# Side-chain swaps in a nanobody against the ATP synthase epsilon chain

A phenylalanine on a beta strand was the landmark of this site, offering an aromatic face among aliphatic side chains, with glutamates farther out. The target was the ATP synthase epsilon chain from Actinomycetota, and the binder was a nanobody (VHH).

Target sequence: MAELNVEIVAVDRNIWSGTAKFLFTRTTVGEIGILPRHIPLVAQLVDDAMVRVEREGEKDLRIAVDGGFLSVTEEGVSILAESAEFESEIDEAAAKQDSESDDPRIAARGRARLRAVGAID

Starting nanobody: QVQLVESGGGLVQAGGSLRLSCAASGFTYPIYLVAWYRQAPGKEREWVAAITSDSGITKYADSVKGRFTISRDNAKNTVYLQMNSLKPEDTAVYYCYVTSNRSYWGQGTQVTVSA

Folding the sequences together gives this model.
């Protein structure tokens, strides 16, 4: 069975490493899905991106990502991000409050978190 | 044969500046991303700054924003990290990281910032 190696790296720590069937996210030029053996590329993630990692026989991982790059090589896919939070770590009420902030950076982080918990698209 | 040549490290007093260089050669596939990582003793390696090869889009760790600038000289196939207002906390081995068809690491250059 073909598998995709995934690394999600934030500043000062590796958030998660593992294998997946599929990775999905939104870049500045559109939504993209990565299957195993995808050709090499780099894309900039949107400021309010959510990354979805679909795994064999396990619940999808949903990660709010604050600023970063999607990087695909023959070795797999990496997300290089300023910060990242798993769905399970997110306080939805706090994310909703952040999404309404006058500070665009805080608002984008709030939206990414809301997307990760499934509160918005 | 792929080569990454890092240079520009050294000893500097706090508040000072250094410019690191990463010269890339021998690639037969396009380079997509160049980044700088650093590793202080007893800590995990962390990324510091990144630049895309085609569009020149840059991103920085919060700890270095406003002090460090990553740039590219396309004519020389070289990426620079200008480090200003250095702090003792910036002391680390700095590594060049390049993605192409695979990912590649340089051997590292030591930066030491004395108080």
């Amino acid at each position: 069975m073909a598998e995709l190696n995934v690394e999600i790296v934030a500043v000062d720590r590796n958030i998660w490493s593992g294998t997946a069937k599929f990775l999905f996210t939104r870049t500045t030029v559109g939504e993209i899905g990565i299957l195993p053996r995808h050709i090499p590329l780099v894309a900039q993630l949107v400021d309010d991106a959510m990354v979805r990692v679909e795994r064999e026989g396990e619940k999808d991982l949903r990660i709010a990502v604050d600023g970063g790059f999607l990087s695909v090589t023959e070795e797999g896919v990496s997300i290089l991000a300023e910060s990242a939070e798993f769905e399970s770590e997110i306080d939805e009420a706090a994310a909703k409050q952040d999404s309404e902030s006058d500070d665009p950076r805080i608002a984008a982080r709030g939206r990414a978190r809301l997307r990760a918990v499934g509160a918005i698209d | 044969q792929v080569q990454l040549v890092e240079s520009g490290g050294g000893l500097v007093q706090a508040g000072g500046s250094l410019r690191l260089s990463c010269a890339a050669s021998g690639f037969t596939y396009p380079i997509y991303l160049v980044a700088w990582y650093r590793q202080a003793p007893g800590k995990e390696r962390e990324w510091v700054a990144a630049i895309t090869s085609d569009s020149g889009i840059t991103k920085y760790a919060d700890s270095v924003k406003g002090r460090f600038t990553i740039s590219r000289d396309n004519a020389k196939n070289t990426v620079y990290l200008q480090m200003n207002s250095l702090k003792p906390e910036d002391t680390a081995v700095y590594y060049c990281y390049v993605t192409s068809n695979r990912s590649y690491w340089g051997q590292g250059t030591q930066v030491t910032v004395s108080a």

Numbering runs sequentially along each chain rather than by an antibody scheme. All structures and outcomes here were computed, and none was measured at the bench.

In the starting model, the nanobody's CDR2 covered that phenylalanine, target Phe69. CDR1 lay against target Pro40, Leu41 and Val42, CDR3 met Thr73, Glu74 and Glu75, and the framework reached Val11, Asp12, Ala81 and Glu82. Each candidate was made from and compared with the reference, meaning the best design so far.

## p.Tyr32Trp

With p.Tyr32Trp in CDR1, predicted binding was far weaker. Binder Tyr32 had rested against target Pro40, Leu41 and Val42, whereas the tryptophan candidate could not be placed reliably. The indole may have been too bulky for this hydrophobic patch.

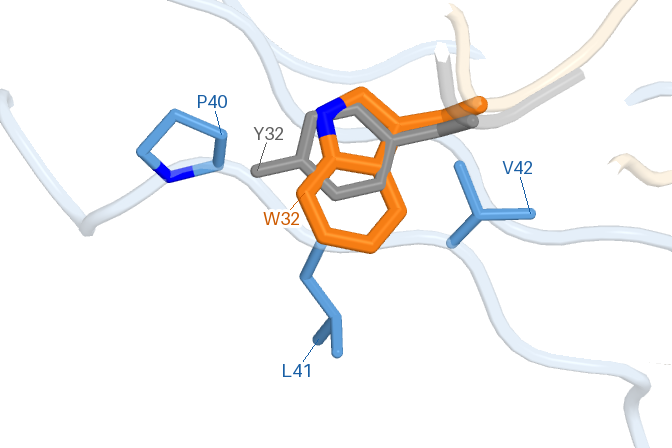
The p.Tyr32Trp swap, with the old side chain in gray, the new one in orange, and target Pro40, Leu41 and Val42 in blue. Dashes in these pictures mark polar contacts in a single prediction; the text counts only contacts that most of the models share.

## p.Thr99Lys

The CDR3 swap p.Thr99Lys was expected to hurt badly. Binder Thr99 had sat against target Thr73, and no dependable complex emerged with lysine. Despite the acidic residues nearby, a long, charged chain was perhaps a poor substitute for a compact one here.

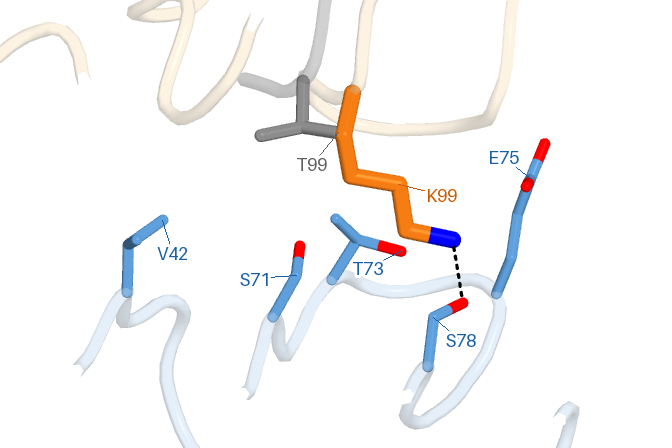
The p.Thr99Lys swap with target Val42, Ser71, Thr73, Glu75 and Ser78.

## p.Asn101Tyr

The candidate carrying p.Asn101Tyr in CDR3 was predicted to bind worse. Binder Asn101 had touched target Glu74, and their backbones had shared a hydrogen bond. The ring may have disturbed that pairing, but the new model was too uncertain to tell.

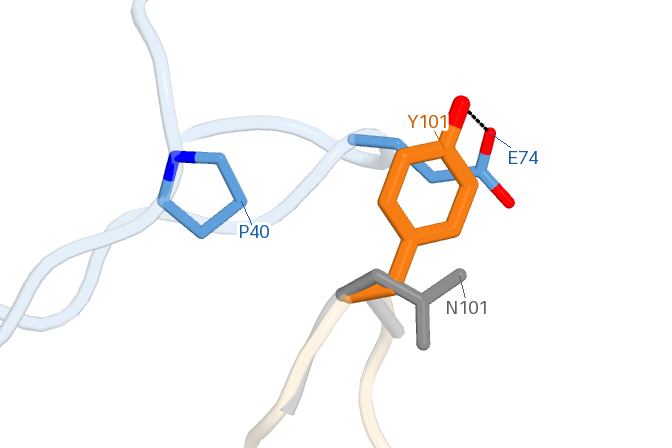
The p.Asn101Tyr swap beside target Pro40 and Glu74.

## p.Leu33Trp

Predicted binding weakened sharply with p.Leu33Trp in CDR1. Binder Leu33 had spanned target Val42 and Phe69, while tryptophan left the nanobody without a convincing placement. Both side chains are hydrophobic, so size or shape was the likelier problem.

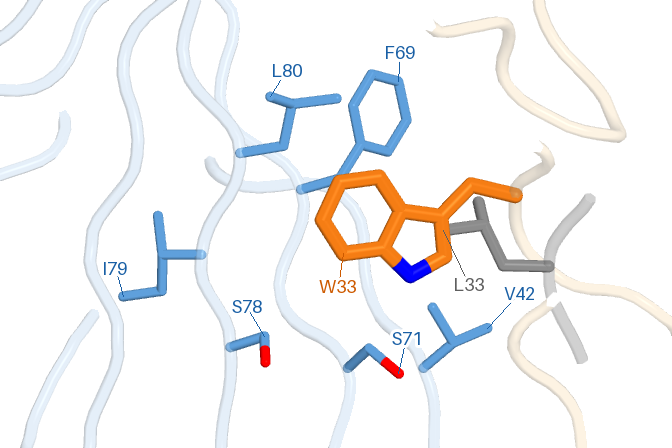
The p.Leu33Trp swap among target Val42, Phe69, Ser71, Ser78, Ile79 and Leu80.

## p.Ser103Arg

The CDR3 swap p.Ser103Arg was expected to help greatly, and this candidate became the reference. Binder Ser103 had hydrogen-bonded to target Glu75 through both backbone and side chain. Arginine kept the backbone bond, lay along target Thr73 and Glu75, formed a salt bridge with Glu7 and hydrogen-bonded to Ser78. Its length plausibly carried a positive charge to partners beyond serine's reach.

Elsewhere, binder Trp47 gained a backbone hydrogen bond with target Val11. Target Glu74 also picked up a hydrogen bond from binder Asn101 and packing from Arg102.

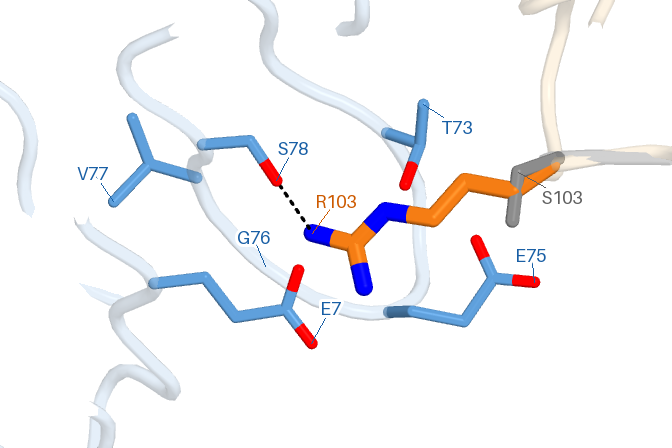
The p.Ser103Arg swap with target Glu7, Thr73, Glu75 and Ser78.

## p.Ile57Trp

Adding p.Ile57Trp in CDR2 to the new reference made predicted binding much weaker. Binder Ile57 had leaned on target Gln44 and Phe69. Tryptophan can stack with phenylalanine, but this candidate yielded no trustworthy arrangement, possibly because neighboring binder residues already crowded the target's ring.

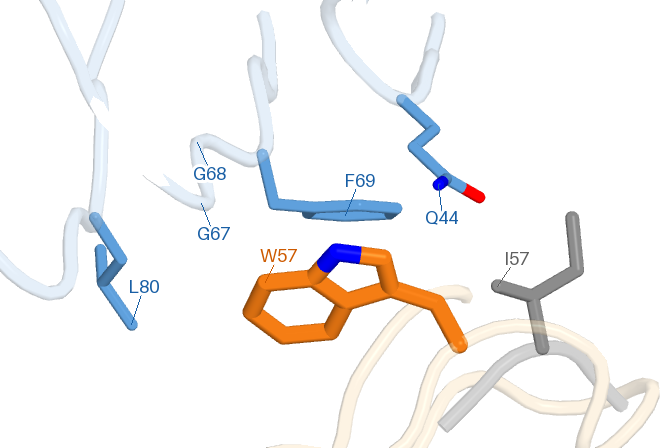
The p.Ile57Trp swap near target Gln44, Phe69 and Leu80.

## p.Tyr32Leu

With p.Tyr32Leu in CDR1, predicted binding was stronger, and the swap joined Arg103 in the reference. Leucine touched target Pro40, Leu41 and Val42 just as tyrosine had, and binder Tyr29 now reached Pro40 too. Taken with the tryptophan result, this suggested that a smaller aliphatic side chain let the loop settle more comfortably onto the nonpolar patch.

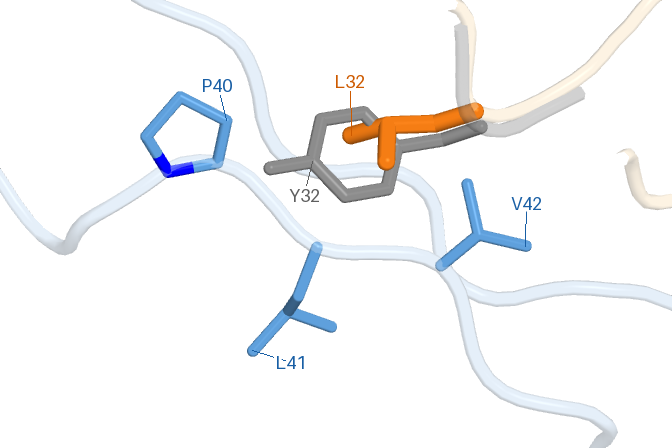
The p.Tyr32Leu swap against target Pro40, Leu41 and Val42.

## p.Arg103Tyr

The p.Arg103Tyr candidate was predicted to bind far worse. Tyrosine preserved this CDR3 position's packing against target Thr73 and Glu75 and its backbone bond to Glu75. It lost the salt bridge to Glu7 and the hydrogen bonds to Thr73 and Ser78, and other binder contacts with target Asp12 and Glu74 thinned. Packing alone apparently could not replace arginine's polar network.

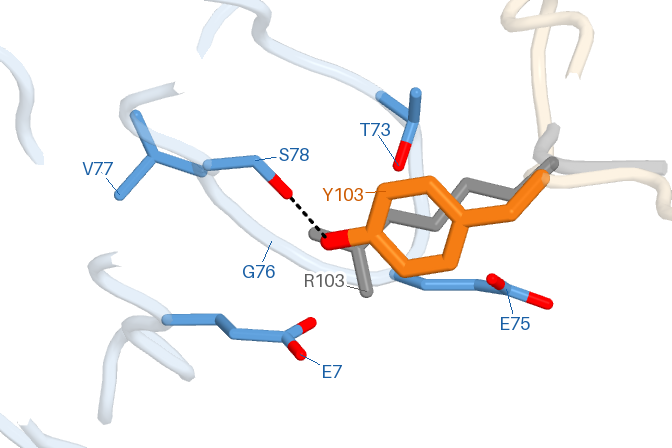
The p.Arg103Tyr swap with target Glu7, Thr73, Glu75 and Ser78.

## p.Leu33Ser

In CDR1, p.Leu33Ser was expected to hurt severely. The leucine's contacts with target Val42 and Phe69 disappeared, and the nanobody docked differently, with serine only grazing target Val11 and Asp12. Since tryptophan had also fared poorly, the position seemed to need a medium-sized hydrophobic side chain.

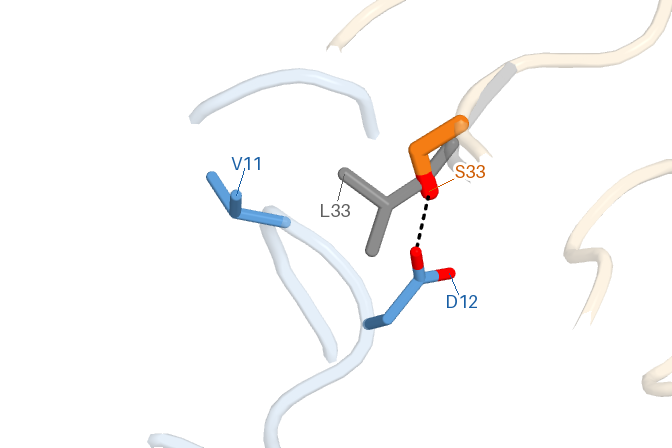
The p.Leu33Ser swap near target Val11 and Asp12, with the old binder overlaid on the new pose.

## p.Asn101Ile

Predicted binding was much weaker after p.Asn101Ile in CDR3. Isoleucine retained the backbone pairing and packing with target Glu74, but its nonpolar side chain could not supply asparagine's hydrogen bond. That loss probably mattered, although binder Arg102 also stopped packing against Glu74, and binder Glu46 drew away from target Val11 and Asp12.

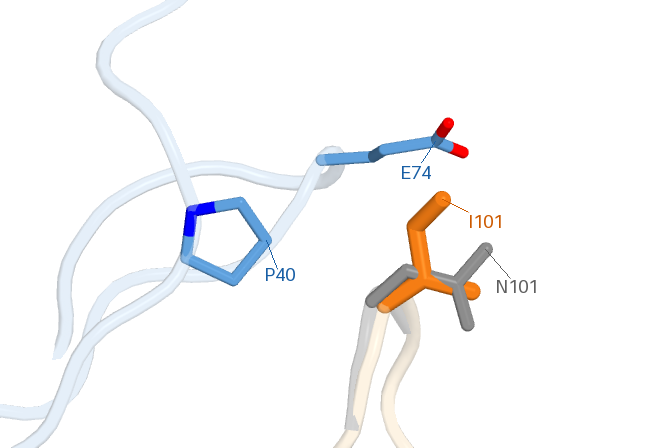
The p.Asn101Ile swap beside target Pro40 and Glu74.

## p.Ser100Asn

The candidate with p.Ser100Asn in CDR3 was predicted to bind much worse. Serine and asparagine both merely brushed target Pro40, Val72 and Thr73. Binder Asn101 gained contact with Pro40, while binder Arg102 lost its packing against target Glu74. These small shifts did not explain so large an effect.

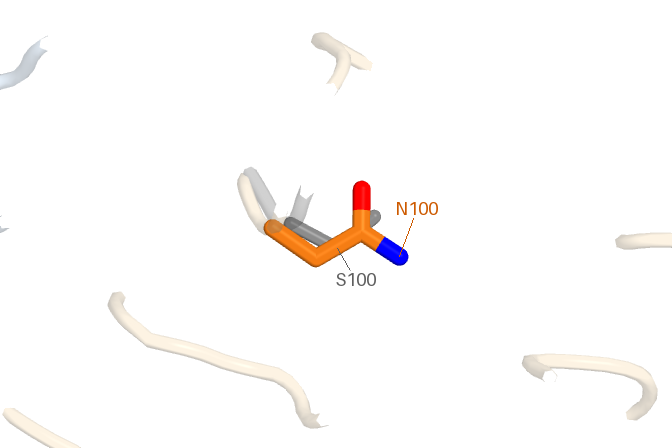
The p.Ser100Asn swap, with no target residue close enough to draw.

## p.Asn101Arg

The CDR3 swap p.Asn101Arg was expected to hurt. Arginine kept the backbone pairing and packing with target Glu74 and traded the side-chain hydrogen bond for a salt bridge, while binder Glu46 lost touch with target Asp12. With tyrosine, isoleucine and arginine all trailing asparagine, a compact polar group seemed to suit this spot better than bulk or complementary charge.

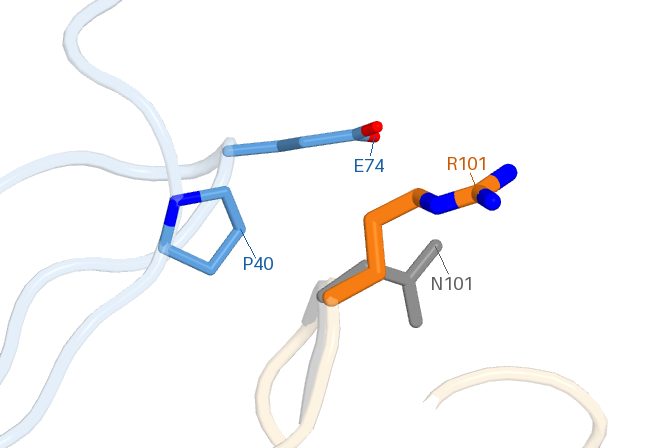
The p.Asn101Arg swap beside target Pro40 and Glu74.

## p.Ser100Phe

Introducing p.Ser100Phe left predicted binding far weaker. Binder Ser100 had hardly reached the target, and phenylalanine produced no credible complex. One possibility was that the CDR3 loop had no room for a ring.

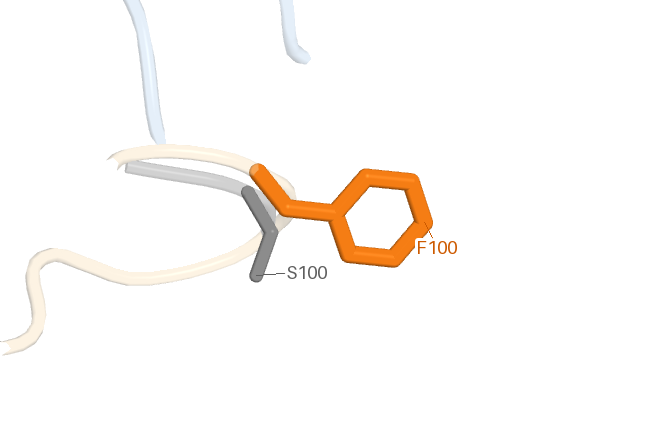
The p.Ser100Phe swap, with no target residue near enough to be shown.

## p.Ala50Tyr

In CDR2, p.Ala50Tyr gave a candidate predicted to bind far worse. Tyrosine touched target Phe69 as alanine had, and binder Lys59 gained contact with target Gly67 and a salt bridge to Glu82. However, binder Ile57 came off target Gln44 and Phe69, and binder Trp47 lost its packing against Ala81. The larger ring appeared to displace useful neighbors.

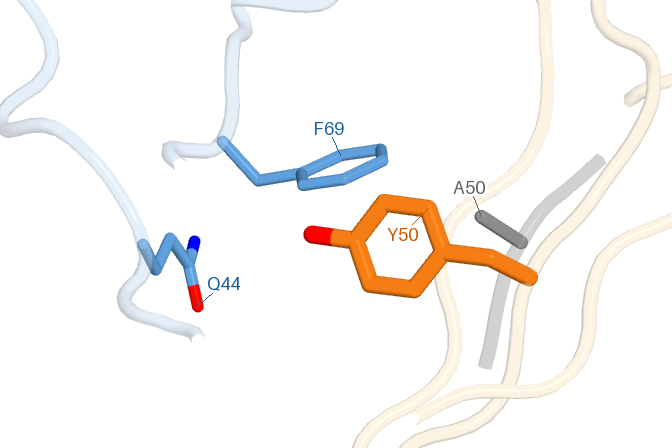
The p.Ala50Tyr swap with target Gln44 and Phe69.

## p.Ser100Val

The p.Ser100Val swap in CDR3 was expected to hurt greatly. Like serine, valine only skimmed target Pro40, Val72 and Thr73. The losses lay elsewhere: binder Tyr29 left target Pro40, binder Glu46 left Val11, and binder Asp62 lost a salt bridge to target Arg105. Every replacement tried here was larger than serine, so a constraint on space or loop shape was plausible.

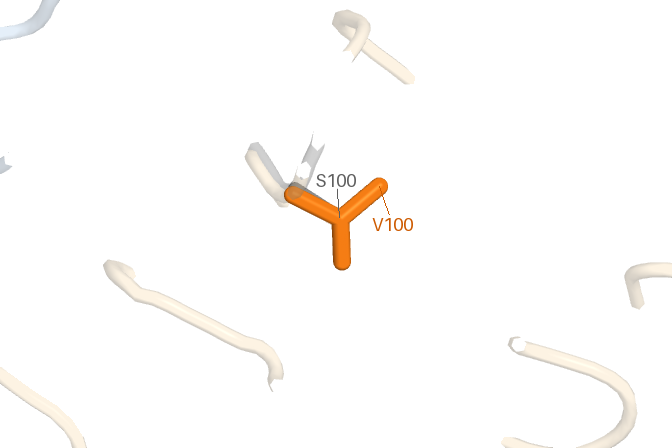
The p.Ser100Val swap, with no target residue within drawing range.

## p.Arg103His

With p.Arg103His in CDR3, predicted binding was much weaker. Histidine touched target Thr73 and hydrogen-bonded to Glu75 through backbone and side chain, but lacked arginine's links to Glu7 and Ser78. Binder Trp47 also lost its hold on target Ala81, and binder Arg102 its packing against Glu74. Histidine was probably too short and too weakly charged to stand in.

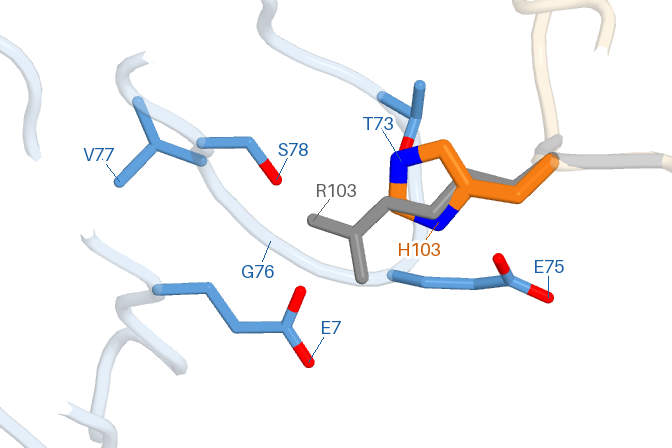
The p.Arg103His swap with target Glu7, Thr73, Glu75 and Ser78.

## p.Arg103Asp

The p.Arg103Asp candidate was predicted to bind far worse. Of arginine's contacts, only the backbone bond to target Glu75 survived, and the new carboxylate sat close to that glutamate's negative charge. Packing by other binder residues against target Asp12 and Glu74 also diminished. Repulsion likely compounded the loss of the Glu7 salt bridge.

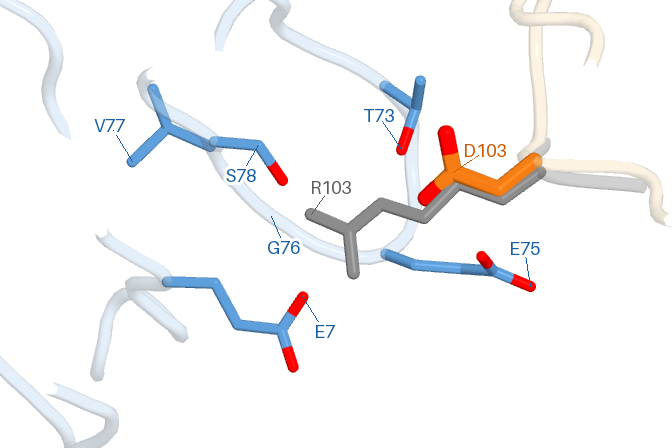
The p.Arg103Asp swap with target Glu7, Thr73, Glu75 and Ser78.

## The final design and the target's preferences

The best design overall carried p.Tyr32Leu + p.Ser103Arg. It was predicted to bind far better than the starting nanobody, although confidence in its modelled interface was only moderate.

Final nanobody: QVQLVESGGGLVQAGGSLRLSCAASGFTYPILLVAWYRQAPGKEREWVAAITSDSGITKYADSVKGRFTISRDNAKNTVYLQMNSLKPEDTAVYYCYVTSNRRYWGQGTQVTVSA

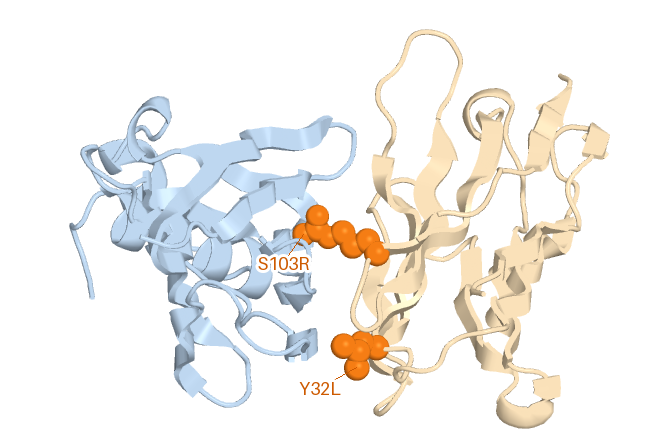
The whole final complex, with the target in pale blue, the binder in pale orange and the p.Tyr32Leu + p.Ser103Arg side chains as orange spheres.

At the acidic end of the site, the predictions favored arginine at binder position 103, where it reached target Glu7 and Ser78 while lying along Thr73 and Glu75. They also favored compact, polar residues earlier in CDR3: Thr99 against target Thr73, Ser100 despite its scant contact, and Asn101 paired with target Glu74. Positive charge at 99 or 101 was expected to hurt.

On the hydrophobic surface around target Pro40, Val42 and Phe69, the preference was for modest aliphatic side chains, namely binder Leu32, Leu33, Ala50 and Ile57. Framework Trp47 also packed against target Val11, Ala81 and Glu82, but it was never varied.

The changes that the predictions argued against were shrinking binder Leu33 to serine, enlarging Ser100, giving up Arg103 and introducing large aromatic rings, which weakened predicted binding wherever they were tried.